# Swapping side chains on a minibinder for a microsporidian ubiquitin-like protein

A site made of both strand and helix poses a mixed chemical problem: backbone groups need hydrogen-bond partners, greasy side chains need cover, and nearby charges must be accommodated. Here the site belonged to a ubiquitin-like protein from Microsporidia, and the binder had 77 residues. All structures and effects of sequence changes were computed, not measured.

Target sequence: MGSSDSGNESKTNEGTLQATASKKMPLKLVDQDGTMLVFNVKVNTTFKKILDAFSRNVGKNSSEFRLLFNGKNIDPGKTPNDFGFEGNEELEVVTSQVGGSSW

Starting binder: SPKIYIDKAERYEEGGRVKYQLIFTSDDEDIPAATFIADSEKSFRRIKANHIRMLEEQIREGPSERLRESLRLIEAL

The predicted pose of the binder on its target:
């Protein structure tokens, strides 16, 4: 009986992901043209999904954009929970730089 | 592909300035509701034009009463 292997972790993990993990918060996205959209998102919604929704609303592909928070790039695979967001944070939507200036 | 609807489209005055509020929703439960608030006619016209185009395309692919109502709401502004 020297094992610290407890089979209870999977049970706890499943029970924790219920309703409390799906709370929603407002996040503000502002692009360089001054368009502001406020999304009500779950703490585990990826920034990729949020940027996809923004891009659809402005008629562009999300690959044309990237997100900044406090001037720093956000990995689109991350979530508000990864940053400890509590609601009403403001993200900047900027165009992706693809290559240099064309001749 | 998820559809984008408009559930509210309102022009109002606040503090002597004209403002617009639009609420966008989707039939994909993983796409959160979005609220657009503008006090710039330029920003509003860009969003309006894009959404009219998207709604007309969505109606052509699969007409529905909710899509037609969405179009009527934003066209009235």
């Amino acid at each position: 009986m020297g094992s610290s292997d407890s089979g209870n972790e999977s049970k706890t993990n499943e029970g924790t992901l219920q309703a409390t993990a799906s709370k929603k918060m407002p996040l503000k996205l502002v692009d360089q043209d001054g368009t502001m959209l406020v999304f009500n998102v779950k703490v585990n919604t990826t920034f990729k999904k949020i940027l996809d929704a923004f891009s659809r609303n402005v008629g562009k592909n999300s690959s044309e954009f990237r997100l900044l928070f406090n001037g720093k790039n956000i990995d689109p695979g991350k979530t508000p929970n990864d940053f400890g967001f509590e609601g009403n944070e403001e993200l900047e939507v900027v165009t992706s730089q693809v290559g240099g200036s064309s001749w | 592909s998820p559809k984008i609807y408009i559930d509210k489209a309102e022009r109002y005055e606040e503090g002597g300035r004209v403002k617009y509020q639009l609420i966008f929703t989707s039939d994909d439960e993983d796409i959160p509701a979005a609220t657009f608030i503008a006090d710039s006619e330029k920003s509003f016209r860009r969003i309006k034009a894009n959404h009219i185009r998207m709604l007309e395309e969505q109606i052509r692919e699969g007409p529905s009463e909710r899509l037609r109502e969405s179009l009527r709401l934003i066209e009235a502004l």

In the starting model, the binder's third strand paired with the target's backbone at Val38 and Asn40, while its first helix lay against the target's Arg56, Asn57 and Val58. Each variant was compared with the reference, meaning the best design up to that point.

## Phe36→His/His51→Gln

The binder's Phe36, on the third strand, rested on the target's Thr35 and Leu37, and its helical His51 packed against and hydrogen-bonded to the target's Asn57. The predicted effect was strongly negative. His36 kept the same neighbors, but Gln51 only bonded to Asn57's backbone, and the binder's Arg46 lost a salt bridge. A polar ring may have suited Leu37 poorly, though either swap could have been responsible.

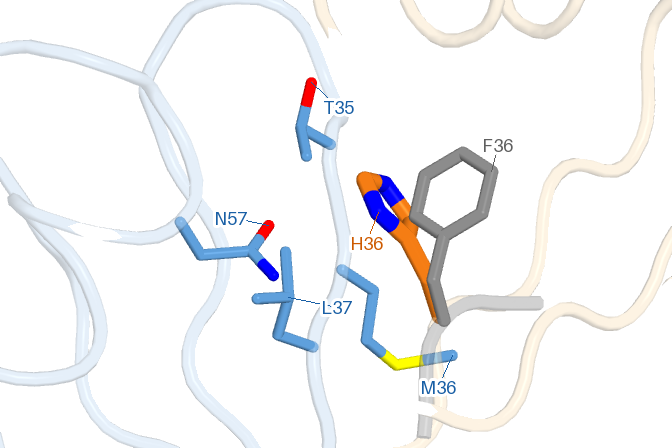
Binder Phe36→His near target Thr35, Met36, Leu37 and Asn57, with the old side chain gray, the new one orange and target residues blue. Throughout, dashed lines are the polar contacts of just the one model drawn; the text follows the consensus of the predictions, so the two can differ.

## Pro32→Asn

Pro32, early in the binder's third strand, packed against the target's Phe39 and Val41. This swap had a positive predicted effect and became the reference. Asn32 touched the target's Lys24 and bonded to its Asn40, both backbone to backbone and through an additional hydrogen bond. Proline has no backbone NH to donate, so replacing it probably helped the strands pair.

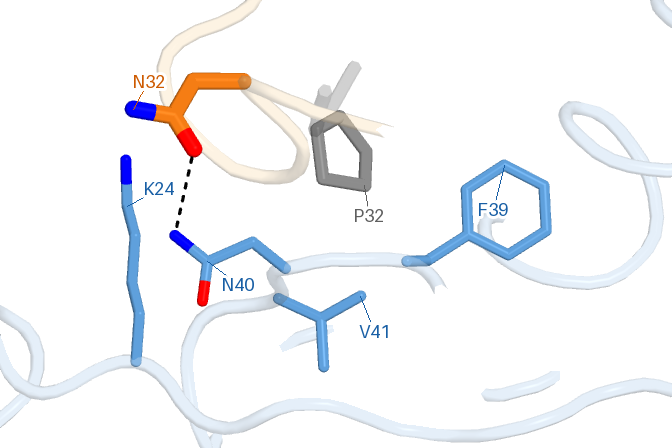
Binder Pro32→Asn with target Lys24, Phe39, Asn40 and Val41.

## Thr35→Val

The binder's Thr35 made a backbone hydrogen bond with the target's Val38. Exchanging its hydroxyl for a methyl had a negative predicted effect. Val35 kept that bond, so the contacts left the result unexplained.

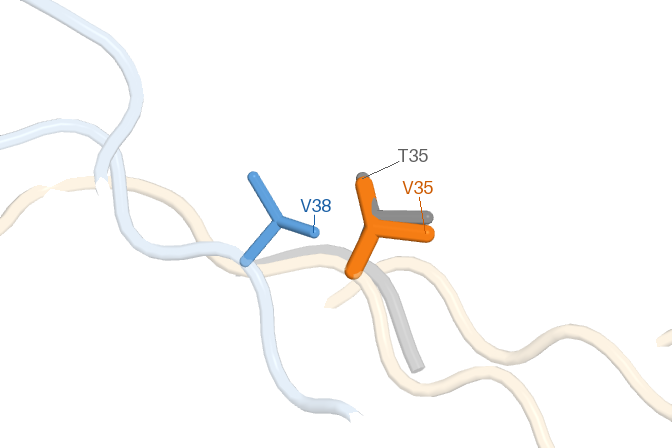
Binder Thr35→Val beside target Val38.

## Asn32→Ala

In the reference, the binder's Asn32 touched the target's Lys24 and hydrogen-bonded to its Asn40. With alanine, the predicted effect was negative. The backbone pairing and Lys24 contact survived, but the additional bond to Asn40 vanished, suggesting that the side-chain amide contributed something beyond a free backbone NH.

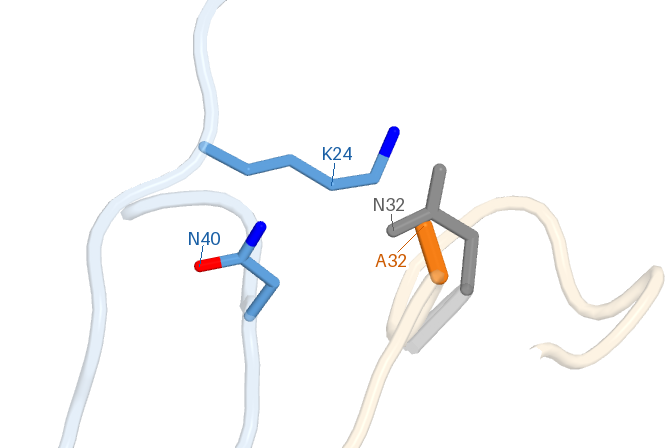
Binder Asn32→Ala with target Lys24 and Asn40.

## Ala34→Val

Ala34, midway along the binder's third strand, lay against the target's Phe39. The predicted effect of enlarging it was negative. Val34 reached the target's Leu37 as well as Phe39, so more hydrophobic contact was no guarantee of improvement. The branched side chain may have crowded this arrangement of the strands.

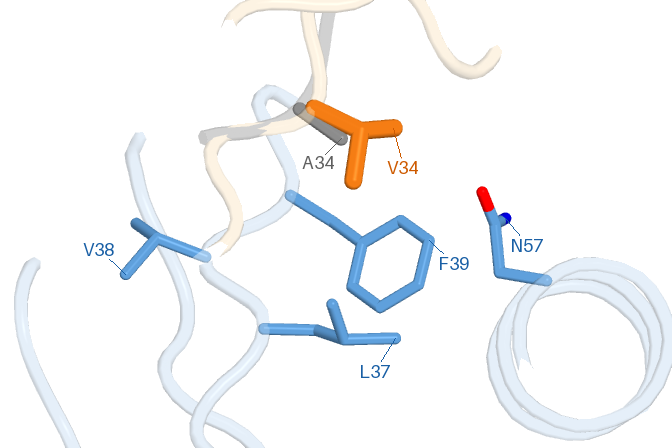
Binder Ala34→Val among target Leu37, Val38, Phe39 and Asn57.

## Asp30→Thr/Ala34→Met/Asn50→Ser

The binder's loop residue Asp30 formed salt bridges with the target's Lys42 and Lys49. Its Ala34 touched the target's Phe39, and its helical Asn50 bonded to the target's backbone at Arg56 and Asn57. Together, the swaps had a strongly negative predicted effect.

Thr30 hydrogen-bonded to Lys49 but could form neither salt bridge, Met34 still touched Phe39, and the shorter Ser50 reached only Asn57. The binder's Asn32 also let go of the target's Asn40. These polar losses probably added up, although no single swap could be blamed.

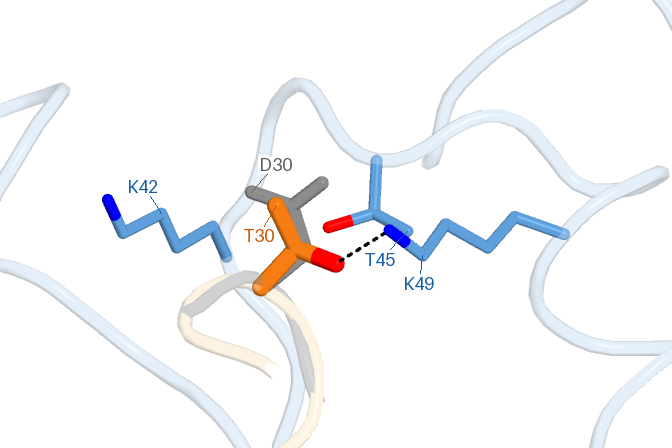
Binder Asp30→Thr with target Lys42, Thr45 and Lys49.

## Met54→Arg

Met54, on the binder's first helix, packed against the target's Arg56. Arginine here gave a negative predicted effect. It brought a positive charge close to Arg56, and the binder's Pro2 and Ile4 both lost hold of that residue. Repulsion was the likely cause.

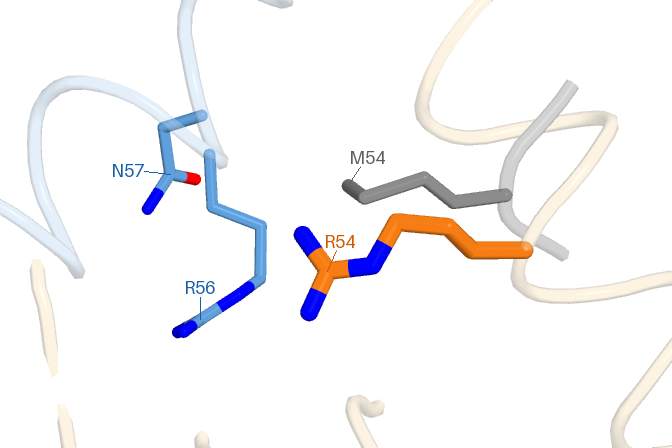
Binder Met54→Arg near target Arg56 and Asn57.

## Ile31→Glu/Asn32→Glu/Thr35→Ser

The binder's Ile31 nestled among the target's Phe39, Val41, Thr45, Lys49 and Ile50. Further along the strand, Asn32 and Thr35 paired with the target's Asn40 and Val38. For this trio, the predicted effect was strongly negative.

Glu31 left the pocket for a salt bridge with the target's Arg56, and Glu32 touched Asn40 and Val41 without hydrogen bonding. Ser35 kept its backbone bond. A carboxylate is costly to bury among hydrocarbons, which plausibly contributed, but the swaps were not tested separately.

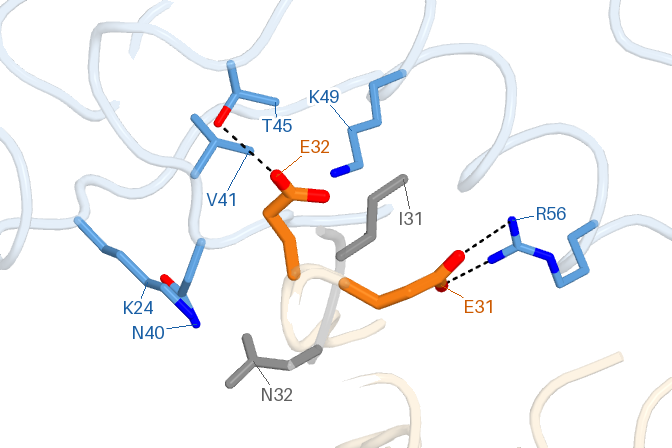
Binder Ile31→Glu/Asn32→Glu, with the old binder overlaid on the new pose, near target Lys24, Asn40, Val41, Thr45, Lys49 and Arg56.

## Asp30→Gln/Ile31→Ala

The binder's Asp30 bridged the target's Lys42 and Lys49, while Ile31 filled the adjacent pocket. Again the predicted effect was strongly negative. Gln30 gained hydrogen bonds to the target's Thr45 but lost both salt bridges, and Ala31 only grazed the target's Asn40 and Val41. The new bonds apparently could not offset a missing charge and an emptied pocket.

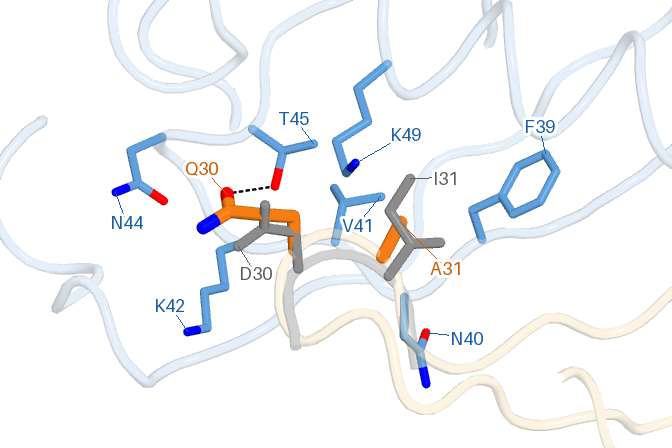
Binder Asp30→Gln/Ile31→Ala with target Phe39, Asn40, Val41, Lys42, Asn44, Thr45 and Lys49.

## Asn32→Arg

The binder's Asn32 still lay against the target's Lys24 and bonded to its Asn40. A negative effect was predicted for arginine, which retained only the backbone pairing. As with alanine, the additional bond to Asn40 disappeared, and a positive charge near Lys24 may also have been unwelcome.

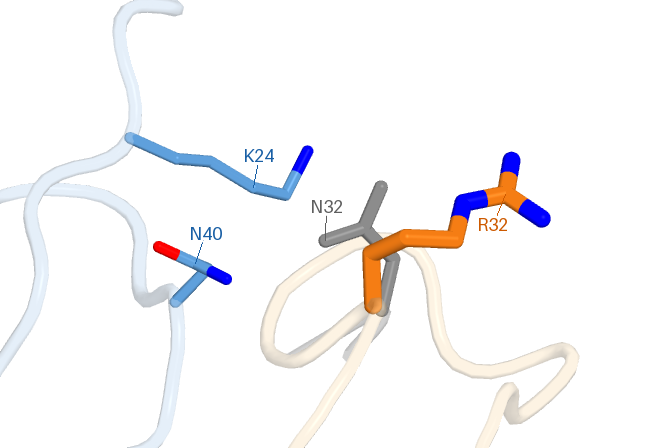
Binder Asn32→Arg with target Lys24 and Asn40.

## Asp30→Asn/Asp39→Glu

The binder's Asp30 engaged the target's Lys42 and Lys49, whereas its loop residue Asp39 had no consistent contact. The pair's predicted effect was negative. Asn30 preserved the packing and backbone bond but neither salt bridge, and Glu39 found no steady partner. Since asparagine nearly matches aspartate in shape, the lost charge was the likeliest explanation, though it was not isolated.

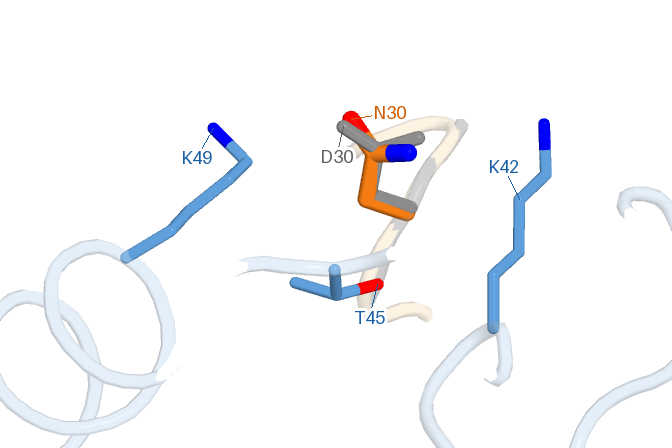
Binder Asp30→Asn with target Lys42, Thr45 and Lys49.

## Ile4→Leu/Ile31→Pro

Ile4, on the binder's first strand, touched the target's Arg56, and Ile31 occupied the pocket by the target's Phe39. The predicted effect came out negative. Leu4 moved to the target's Asn57, while Pro31 retained only Phe39 and Lys49. The binder's Asp30 also lost its backbone bond and salt bridge to the target's Lys42. Proline may have underfilled the pocket and distorted the loop, although Leu4 could have contributed.

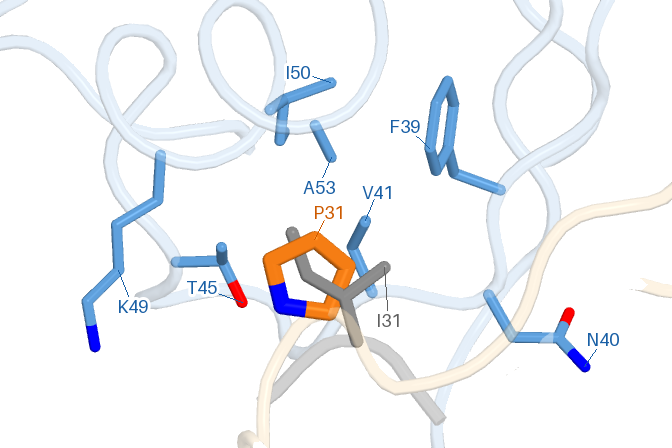
Binder Ile31→Pro with target Phe39, Asn40, Val41, Thr45, Lys49, Ile50 and Ala53.

## Phe24→Leu/Thr35→Val

Phe24, on the binder's second strand, brushed the target's Leu37 and Asn57, and the binder's Thr35 paired with the target's Val38. This combination had a positive predicted effect, and both swaps entered the reference.

Leu24 only skimmed Asn57, and Val35 kept the backbone bond. Val35 alone had been unfavorable on the same reference, so Leu24 made the difference, either independently or in cooperation with it. The contacts did not show why.

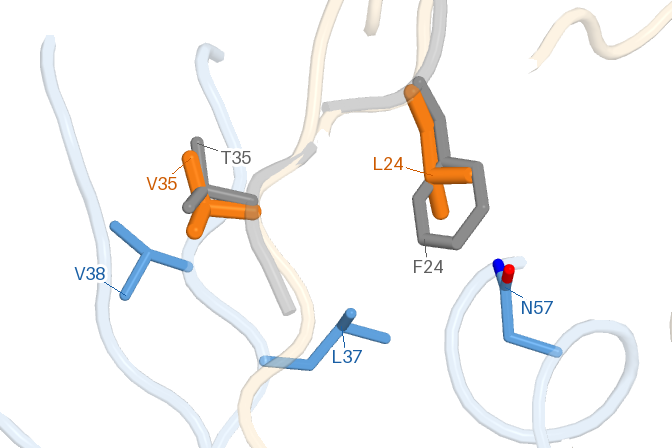
Binder Phe24→Leu/Thr35→Val near target Leu37, Val38 and Asn57.

## Phe36→Ile

The binder's Phe36 covered the target's Thr35 and Leu37. Isoleucine's predicted effect was positive, and it was carried forward. Ile36 touched the target's Leu37 and Asn57, while the binder's Ile31 gained the target's Ala53 and gave up Thr45. A smaller, strand-favoring hydrophobic residue may have let the whole strand settle better.

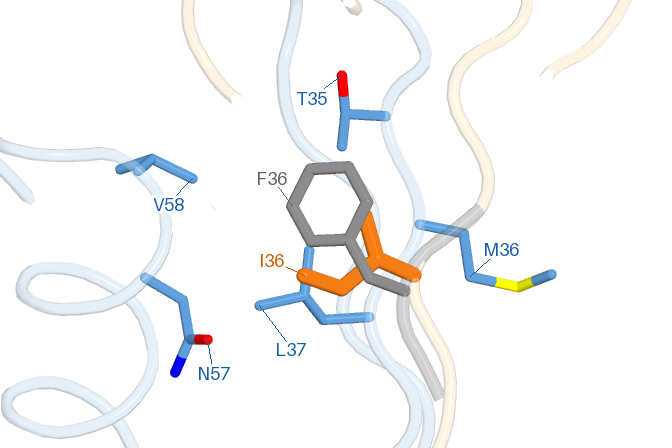
Binder Phe36→Ile with target Thr35, Met36, Leu37, Asn57 and Val58.

## Ala34→Thr

By now the modelled strand had shifted, with the binder's Ala34 pairing with the target's Val38 backbone instead of packing on Phe39. The predicted effect of threonine was about neutral, and the reference stayed. Thr34 added another hydrogen bond to that backbone and touched the target's Asn40, perhaps only repaying the cost of taking its hydroxyl out of water.

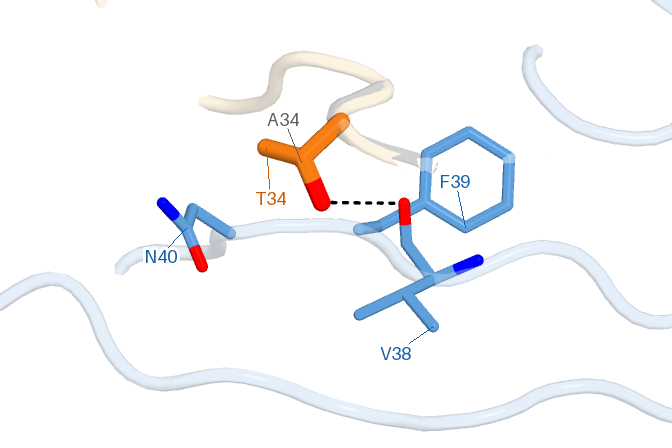
Binder Ala34→Thr with target Val38, Phe39 and Asn40.

## Ala33→Ile/Ala34→Thr/Met54→Ile

The binder's Ala33 now faced the target's Phe39, Ala34 paired with its Val38, and Met54 leaned on its Arg56. A positive effect was predicted, so all three swaps joined the reference.

Ile33 spanned the target's Leu37, Phe39 and Asn57, Thr34 repeated its earlier contacts, and Ile54 scarcely reached Arg56. With Thr34 neutral alone, fuller hydrophobic coverage by Ile33 was a plausible explanation, but it could not be separated from Ile54 or a joint effect.

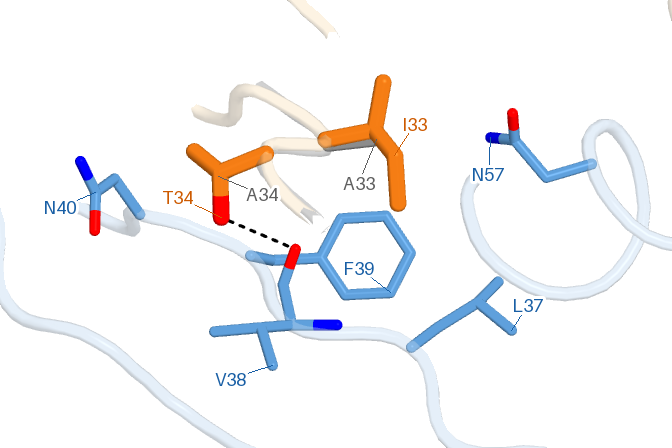
Binder Ala33→Ile/Ala34→Thr with target Leu37, Val38, Phe39, Asn40 and Asn57.

## Ile36→Val

The binder's Ile36 now packed only against the target's Leu37. Shortening it had essentially no predicted effect, and isoleucine stayed. Val36 held the same contact, suggesting that the extra carbon mattered little, although the binder's Asp39 slipped off the target's Gly34.

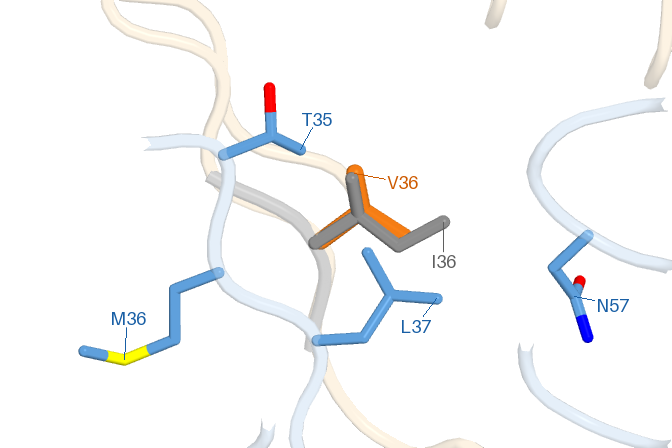
Binder Ile36→Val with target Thr35, Met36, Leu37 and Asn57.

## The resulting design

The best design carried Phe24→Leu/Pro32→Asn/Ala33→Ile/Ala34→Thr/Thr35→Val/Phe36→Ile/Met54→Ile. Its predicted interface was confident and far better than the starting one.

Final binder: SPKIYIDKAERYEEGGRVKYQLILTSDDEDINITVIIADSEKSFRRIKANHIRILEEQIREGPSERLRESLRLIEAL

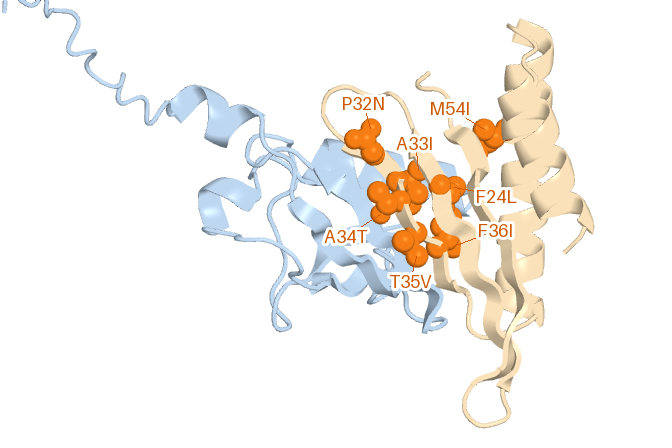
The whole final complex, with the target pale blue, the binder pale orange and side chains that differ from the start as orange spheres.

## What the target wanted

The predictions favored a binder strand paired along the target's Met36, Val38 and Asn40. At binder position 32, asparagine beat proline, alanine and arginine, apparently by bonding through both backbone and side chain.

Aliphatic residues covered the hydrophobic surface: binder Ile31 in the pocket around target Phe39, Val41 and Ile50, Ile33 across Leu37 and Phe39, and isoleucine or valine at binder position 36 against Leu37. In the preceding loop, the binder's Asp28, Glu29 and Asp30 complemented the target's Lys42 and Lys49. On the binder's helix, Asn50 and His51 supplied hydrogen bonds around the target's Asn57.

The predictions argued against a positive charge at binder position 54, beside the target's Arg56. They also disfavored every variant that neutralized the binder's Asp30 or replaced its Ile31, though each included other swaps. Binder positions 34 and 35 needed judging in context: valine at 34 was unfavorable while it faced Phe39, threonine was tolerated after the strand shifted, and Val35 was accepted only alongside Leu24.